A proline in a loop of immunodominant antigen B, from Staphylococcus, offered a nonpolar ring to the 79-residue helical minibinder examined here. The rest of the site comprised several strands and a loop bearing acidic side chains.

Target sequence: MNKVSKIMLSCGLVFSTAVGAAAIDSHQSQTQAAETPYYNYTGYTSANSEFILDQDFINAIKYGNLTINGYKITNSDAETAEMVDIYDQSFRKTGENKADAVTFDLDGKSVSKNDLLTVYGPSEVTDTPAGHMYERNYNGTSVKFYVNDGYVTKVQINT

Starting binder: SYLKKFEKLIEGVVKVILTRSRDKELDKKFAKKKRKEWLKEAVEVVGSKKKRRKFIRKLLREAEVYGADTTELQKIMAN

Co-folded model of the target and the binder:
Amino acid sequence: MNKVSKIMLSCGLVFSTAVGAAAIDSHQSQTQAAETPYYNYTGYTSANSEFILDQDFINAIKYGNLTINGYKITNSDAETAEMVDIYDQSFRKTGENKADAVTFDLDGKSVSKNDLLTVYGPSEVTDTPAGHMYERNYNGTSVKFYVNDGYVTKVQINT
Amino acid sequence: SYLKKFEKLIEGVVKVILTRSRDKELDKKFAKKKRKEWLKEAVEVVGSKKKRRKFIRKLLREAEVYGADTTELQKIMAN
């Protein structure tokens, strides 16, 4: 075992796990990111969606290792998908524990437009029926943020 | 033909926009613009299976943003 590996293990690399609105455990920290970034979110998103501002969440999207409520958000060759609602999220299910898209609402004003742009950087604004839309692309995965009255009210992740 | 199927799918998504509208004039303008853009894109992608699949998913995902259950829309492209 080389010295660099020892030091990295000693520094306590953290895996991010967040449990929104869960009664017993409201969030979990990432405890180790030994191989590739991942992020696992469990629970509701409507009142507490600040996890979308976490760099570990963004990194998980870049590496295709985002899981929300048991569904890995990843591309698929499937020709069709089943729409499944879990908690307050809607998934395009393509396999047993896989979805190629997720859409979820936010109504707790937990993520402002300014917070969004600070973390994700500026982008072109598109006026849509769901609000002012901001989009970022990470390795073929699109994340769309819909802003109303200065707050993010809907997010869609598309692979 | 795939173009006829795309026309039906596009009209289905436009109907979702207009049915779930909170601002009828804004959403009519948005829907008219998108119909034109999507019909143009349909012609451009019709010859490629990979591009058709990506375009279908894009349209279904758009409808989902507006709160639609897209199960019925997917049937338009079946077969």
């Amino acid at each position: 075992m080389n010295k660099v590996s020892k030091i990295m293990l000693s520094c306590g690399l953290v895996f991010s796990t967040a449990v929104g609105a869960a009664a017993i455990d409201s969030h979990q920290s990432q405890t180790q990111a030994a191989e590739t970034p991942y992020y696992n979110y469990t629970g509701y998103t409507s009142a507490n969606s600040e996890f979308i501002l976490d760099q570990d969440f963004i990194n998980a999207i870049k590496y295709g290792n985002l899981t929300i409520n048991g569904y890995k958000i990843t591309n698929s060759d499937a020709e069709t998908a089943e729409m499944v609602d879990i908690y307050d999220q809607s998934f395009r299910k393509t396999g047993e524990n896989k979805a190629d898209a997720v859409t979820f609402d936010l109504d707790g004003k937990s993520v402002s437009k300014n917070d969004l742009l600070t973390v994700y950087g500026p982008s072109e604004v598109t006026d849509t029926p769901a609000g002012h839309m901001y989009e970022r692309n990470y390795n073929g995965t699109s994340v769309k943020f819909y802003v109303n009255d200065g707050y993010v009210t809907k997010v869609q992740i598309n692979t | 033909s795939y173009l006829k199927k795309f026309e039906k799918l596009i009209e289905g998504v436009v109907k979702v926009i207009l049915t779930r509208s909170r601002d009828k004039e804004l959403d009519k303008k948005f829907a008219k613009k998108k119909r034109k853009e999507w019909l143009k894109e349909a012609v451009e992608v019709v010859g490629s299976k990979k591009k058709r699949r990506k375009f279908i998913r894009k349209l279904l995902r758009e409808a989902e943003v507006y709160g639609a259950d897209t199960t019925e829309l997917q049937k338009i492209m079946a077969n």

At the start, binder helix 2 lay against that proline, Pro129. Helix 3 ran from the target's Asp77 and Glu79 across the strands to the proline loop, and helix 4 reached target Ala81. Each design made one replacement in the incumbent, the best binder up to that point. All structures and outcomes were predicted by computation, and none was tested by experiment.

## Design 1: Y66R

Judged against the incumbent, the Y66R variant's predicted hold on the target was far looser. Tyr66, on binder helix 3, had rested against target Pro129 and Ala130, and with arginine the binder could not be placed reliably. A flexible, charged chain was probably a poor substitute for an aromatic ring on this small nonpolar patch.

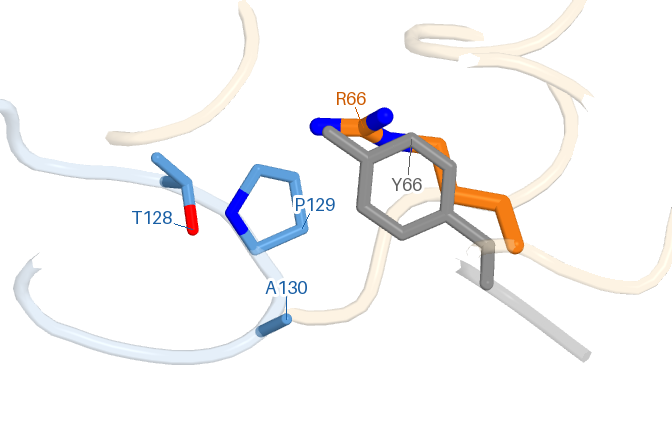
Y66R beside target Thr128, Pro129 and Ala130, with the old side chain gray, the new one orange and target residues blue. These views use one predicted model apiece and draw its polar contacts as dashes; the text follows the consensus of the predictions, so the two can differ.

## Design 2: F30R

By the model's reckoning, the F30R variant was a weaker binder than the incumbent. Phe30, on binder helix 2, had covered target Thr128 and Pro129, whereas the variant had no dependable docked position. Aromatic faces stack well against proline rings, and losing that pairing was the likely cost.

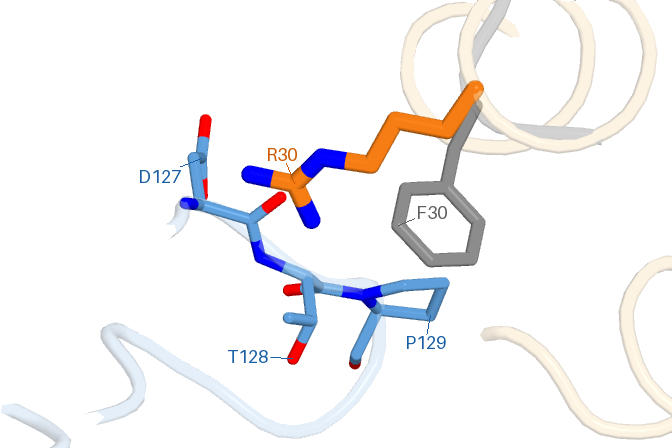
F30R near target Asp127, Thr128 and Pro129, with the variant laid onto the earlier design's pose.

## Design 3: V65I

Relative to the incumbent, V65I made the computed interaction weaker. Val65, on binder helix 3, had sat against Tyr146 and Gln156 in the target's strands. Isoleucine added just one carbon, yet left the arrangement of the complex uncertain, which suggested there was little spare room.

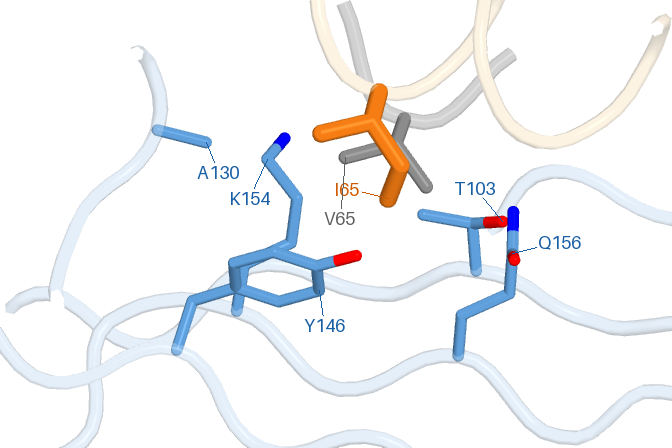
V65I among target Thr103, Ala130, Tyr146, Lys154 and Gln156.

## Design 4: Q74I

Given Q74I, the variant was expected to fall far short of the incumbent in binding. Gln74, on binder helix 4, had made a hydrogen bond to the backbone of target Ala81. No convincing complex emerged with isoleucine, plausibly because its hydrocarbon side chain could not supply that bond.

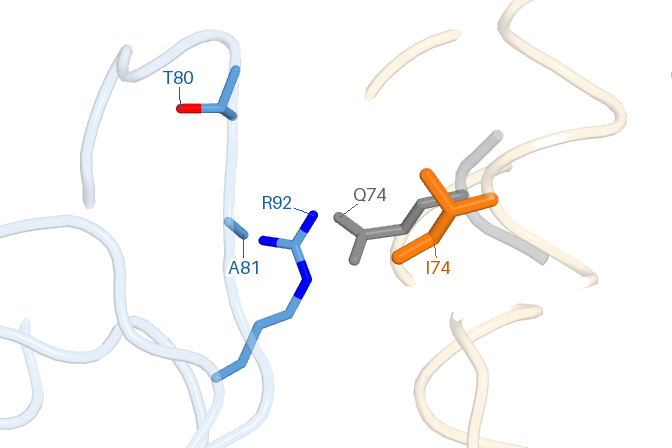
Q74I beside target Thr80, Ala81 and Arg92.

## Design 5: Y66F

Compared with the incumbent, Y66F conferred diminished predicted binding. The replacement kept the ring that had met target Pro129 and Ala130 and removed only its hydroxyl, but the binder's placement still became uncertain. The penalty was smaller than with arginine, consistent with a useful role for the ring. Tyr66 had shown no hydrogen bond to the target, so the contacts did not explain the hydroxyl's value.

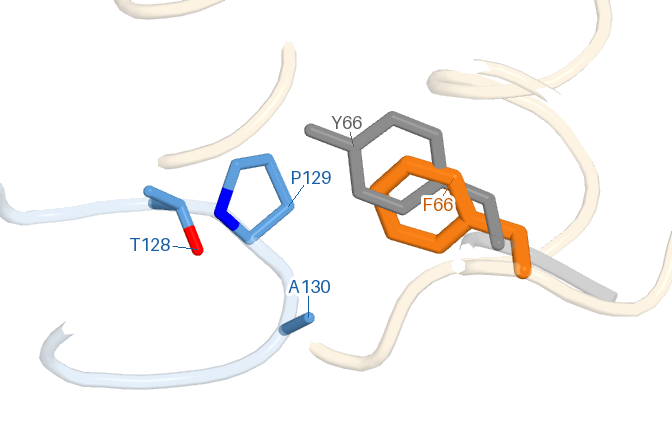
Y66F next to target Thr128, Pro129 and Ala130.

## Design 6: D27A

The binder was altered by D27A, and its modelled grip was thereby greatly tightened. On helix 2, both Asp27 and the new Ala27 lay against target Pro129. A carboxylate is costly to strip of water, and a proline ring offers it no compensating partner, so a methyl group probably suited the spot better.

Elsewhere, binder Leu26 joined the packing on Pro129, and binder Arg61 settled against target Gln156. Binder Arg57 lost its hydrogen bond to target Asn75 and came near target Arg92. This design became the incumbent, and D27A was carried forward.

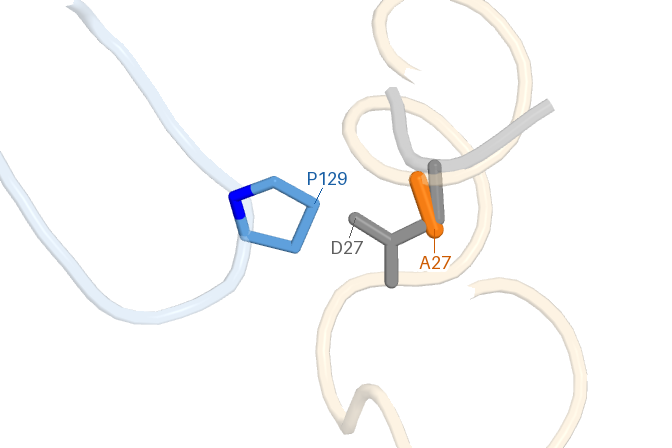
D27A beside target Pro129.

## Design 7: R57H

Against the new incumbent, the R57H variant's predicted hold was looser. Arg57, on binder helix 3, had formed a salt bridge with target Asp100, although it lay near the like charge of target Arg92. Histidine only grazed those two residues and Ala78. Binder Arg61 and Gln74 gained contacts with Arg92, but these apparently did not repay the lost ion pair.

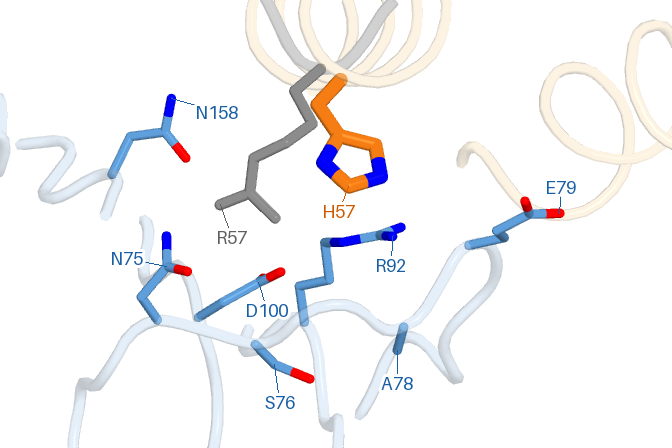
R57H amid target residues including Ala78, Arg92 and Asp100.

## Design 8: A27G

The model rated the A27G variant a much weaker binder than the incumbent. Binder Ala27 had touched target Pro129, while glycine kept no lasting contact. Binder Gln74 also left target Thr80, though binder Glu64 gained a salt bridge with target Arg92. Removing the methyl group probably sacrificed packing, and glycine's flexibility may have destabilized helix 2 as well.

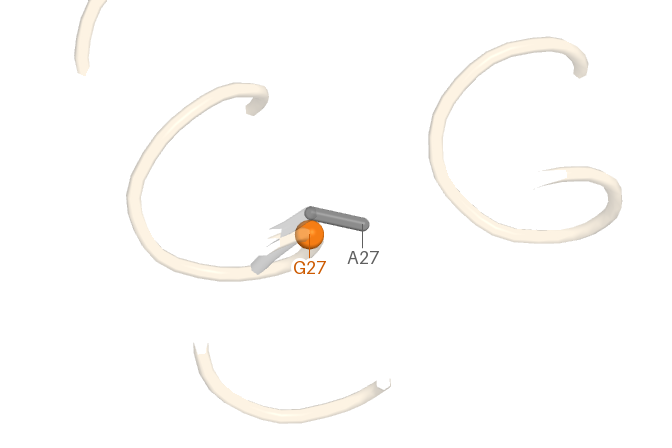
A27G, with the old binder laid onto the new pose and no target residue close enough to be drawn.

## Design 9: F30L

Relative to the incumbent, F30L made the predicted interaction far weaker. Binder Phe30 had lain over target Thr128 and Pro129, but leucine met Thr126 instead as the binder shifted. Binder Leu26 and Ala27 both left Pro129, and binder Arg61 lost its backbone hydrogen bond to target Gln156.

New salt bridges, from binder Lys33 and Lys50 to target Glu124 and Asp77 respectively, did not make up the difference. Nonpolar character alone seemed insufficient, and the flat ring probably helped to hold helix 2 in position.

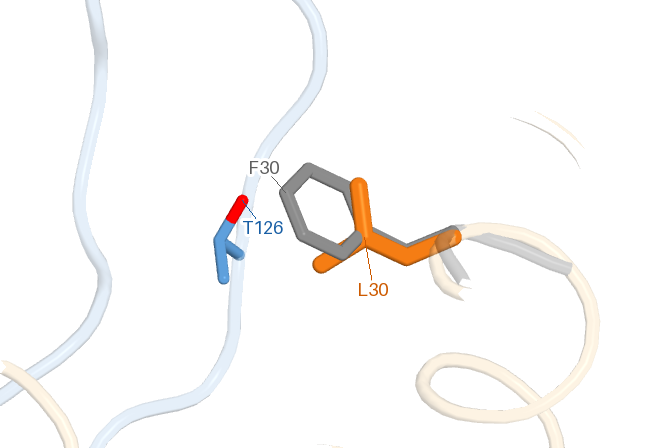
F30L near target Thr126, with the old binder laid onto the new pose.

## Design 10: R61W

With R61W, the variant was expected to fall well below the incumbent in binding. Arg61, on binder helix 3, had contacted target Ala101, Gln156 and Asn158, with a backbone hydrogen bond to Gln156. Tryptophan lacked that bond but spread further, onto target Met83, Val102 and Thr103.

Binder Ser21 and Arg57 gained contacts too, while binder Gln74 lost both its packing on target Thr80 and its hydrogen bond to Ala81. The bulky indole may have won its wider footprint by displacing more useful interactions.

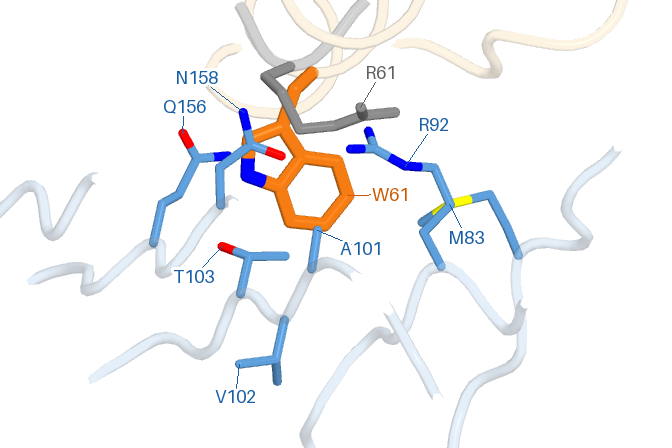
R61W among target residues including Met83, Ala101, Thr103, Gln156 and Asn158.

## Design 11: L26V

Judged against the incumbent, L26V reduced the computed binding. On binder helix 2, valine still touched target Pro129 as leucine had, while the distant binder Arg53 stopped packing against target Glu79. The local contacts gave no clear explanation, although valine's shorter reach and lower helix propensity could both have contributed.

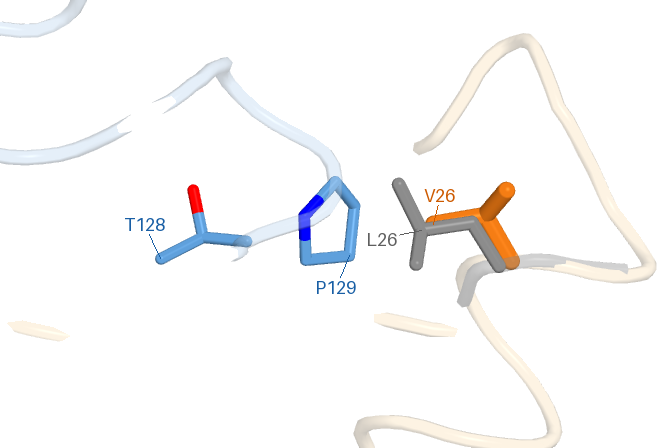
L26V beside target Thr128 and Pro129.

## Design 12: F30T

The binder received F30T, and its predicted grip was greatly loosened. Where Phe30 had covered target Thr128 and Pro129, threonine merely brushed Val125 and Thr126. The binder moved, bringing its Arg22 and Asp23 into backbone hydrogen bonds with target Asp127.

As with F30L, binder Leu26 and Ala27 came off Pro129, and the backbone bond between binder Arg61 and target Gln156 disappeared. That two different side chains produced the same losses strengthened the inference that the phenyl ring anchored the helix.

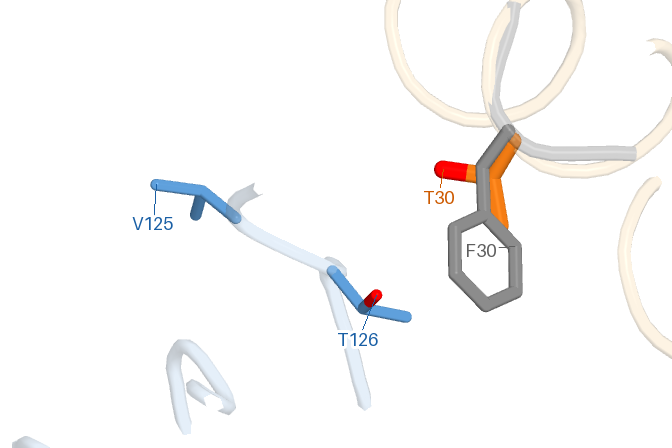
F30T near target Val125 and Thr126, with the old binder laid onto the new pose.

## Design 13: R61H

The R61H variant's modelled hold was looser than the incumbent's. Histidine kept binder Arg61's contacts with target Ala101 and Asn158 and the backbone bond to Gln156, but no longer packed against Gln156. It added a hydrogen bond to Asn158 and lay against target Arg92 without the former charge conflict, while binder Glu64 formed a salt bridge with Arg92. Most of this looked favorable, so the contacts did not readily explain the result.

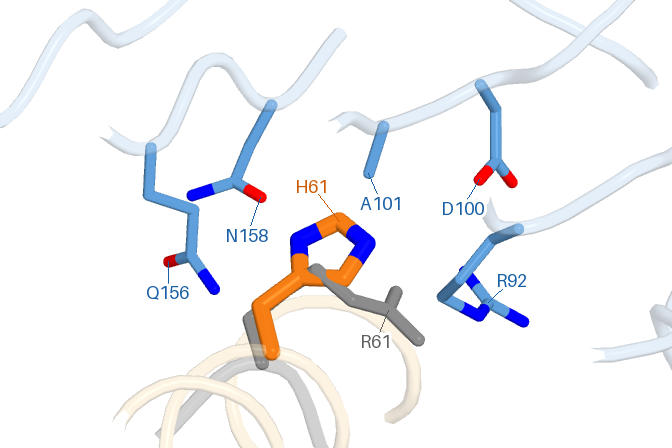
R61H among target Arg92, Asp100, Ala101, Gln156 and Asn158.

## Design 14: R57Q

By the model's reckoning, the R57Q variant bound more weakly than the incumbent. Glutamine removed the repulsion between binder Arg57 and target Arg92, but also the salt bridge to target Asp100, and it scarcely reached either residue. Together with R57H, this suggested that arginine's length and charge were worth more here than the repulsion cost.

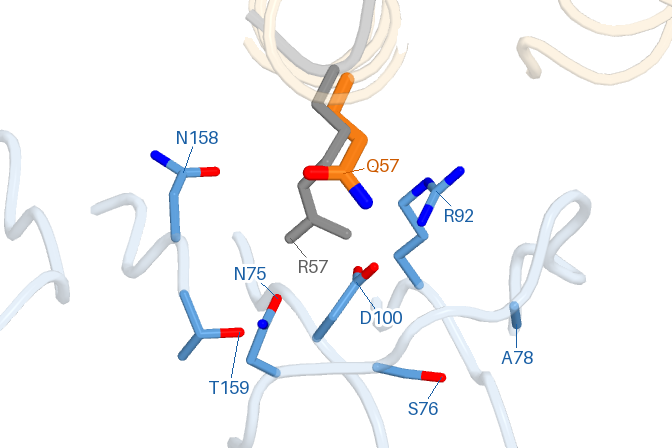
R57Q amid target residues including Asn75, Arg92 and Asp100.

## Design 15: R61N

Relative to the incumbent, R61N made the predicted interaction stronger. Binder Arg61 had held a positive charge near target Arg92, whereas asparagine formed hydrogen bonds with both Arg92 and Asn158. It gave up the contact with target Ala101 but kept the packing on Gln156 and Asn158 and the backbone bond to Gln156.

Binder Leu60 and Glu64 closed onto Arg92, the latter with a salt bridge, and binder Arg57 no longer crowded it, though binder Arg53 and Gln74 lost some packing. Tryptophan and histidine had also removed the charge, so the benefit probably depended on the small amide's particular fit. R61N was carried forward in the new incumbent.

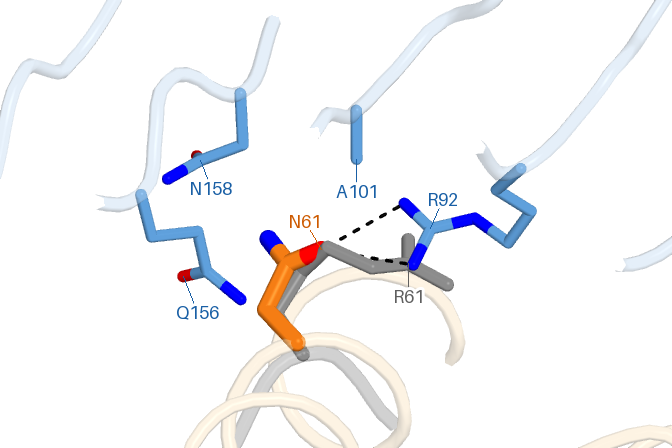
R61N beside target Arg92, Ala101, Gln156 and Asn158.

## Design 16: E64D

Given E64D, the variant was expected to fall short of the incumbent in binding. Glu64, on binder helix 3, had lain against target Met83 and Arg92 and paired with the latter's charge. Aspartate instead made hydrogen bonds to target Ser90 and Thr103, and binder Asp69 lost touch with Met83. The same charge on a chain one carbon shorter apparently could not sustain the salt bridge.

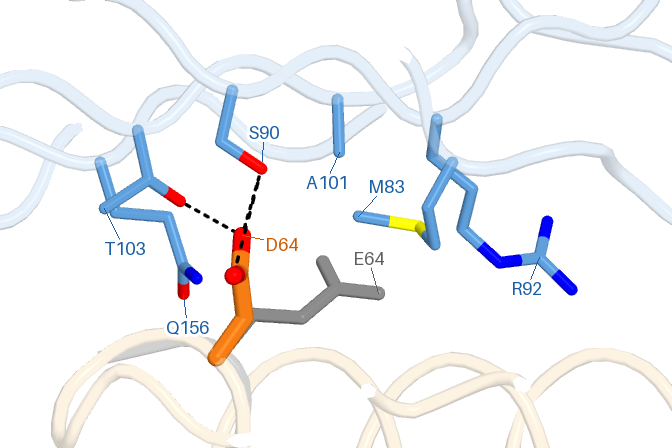
E64D among target residues including Met83, Ser90, Arg92 and Thr103.

## What the predictions favored

The best overall was design 15, which combined D27A with R61N and was predicted to bind far better than the start.

Final binder: SYLKKFEKLIEGVVKVILTRSRDKELAKKFAKKKRKEWLKEAVEVVGSKKKRRKFIRKLLNEAEVYGADTTELQKIMAN

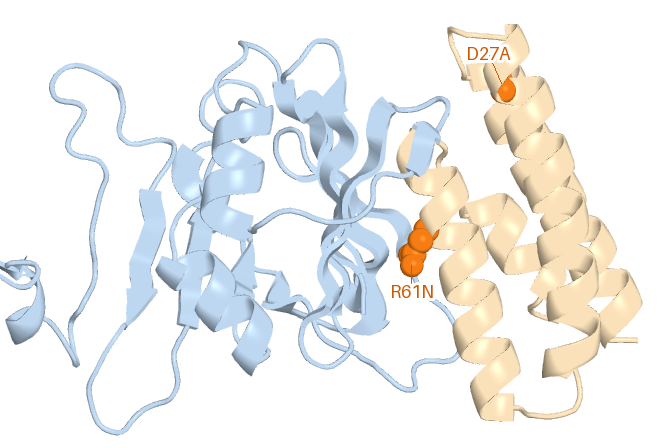
The whole final complex, with the target pale blue, the binder pale orange and the side chains changed by D27A and R61N as orange spheres.

Around target Pro129, the predictions favored a largely nonpolar cradle: leucine at binder position 26, alanine at 27, phenylalanine at 30 and tyrosine at 66. Across the strands, they favored a compact valine at 65 against target Tyr146 and Lys154, and partners for target Arg92 in a small amide at 61 and a long acid at 64. Arginine was preferred at binder position 57, though it was varied only before R61N, and glutamine at 74 supplied a hydrogen bond to the target backbone. Binder Arg53 paired with target Glu79 but was never varied.

The predictions disfavored charge against the proline, glycine at 27, loss of the ring at 30, shorter side chains at 26, 57 or 64, rings at 61, and isoleucine at 65 or 74. Extra contacts did not compensate when they came at the price of the packing on Pro129 or the backbone hydrogen bonds to target Gln156 and Ala81.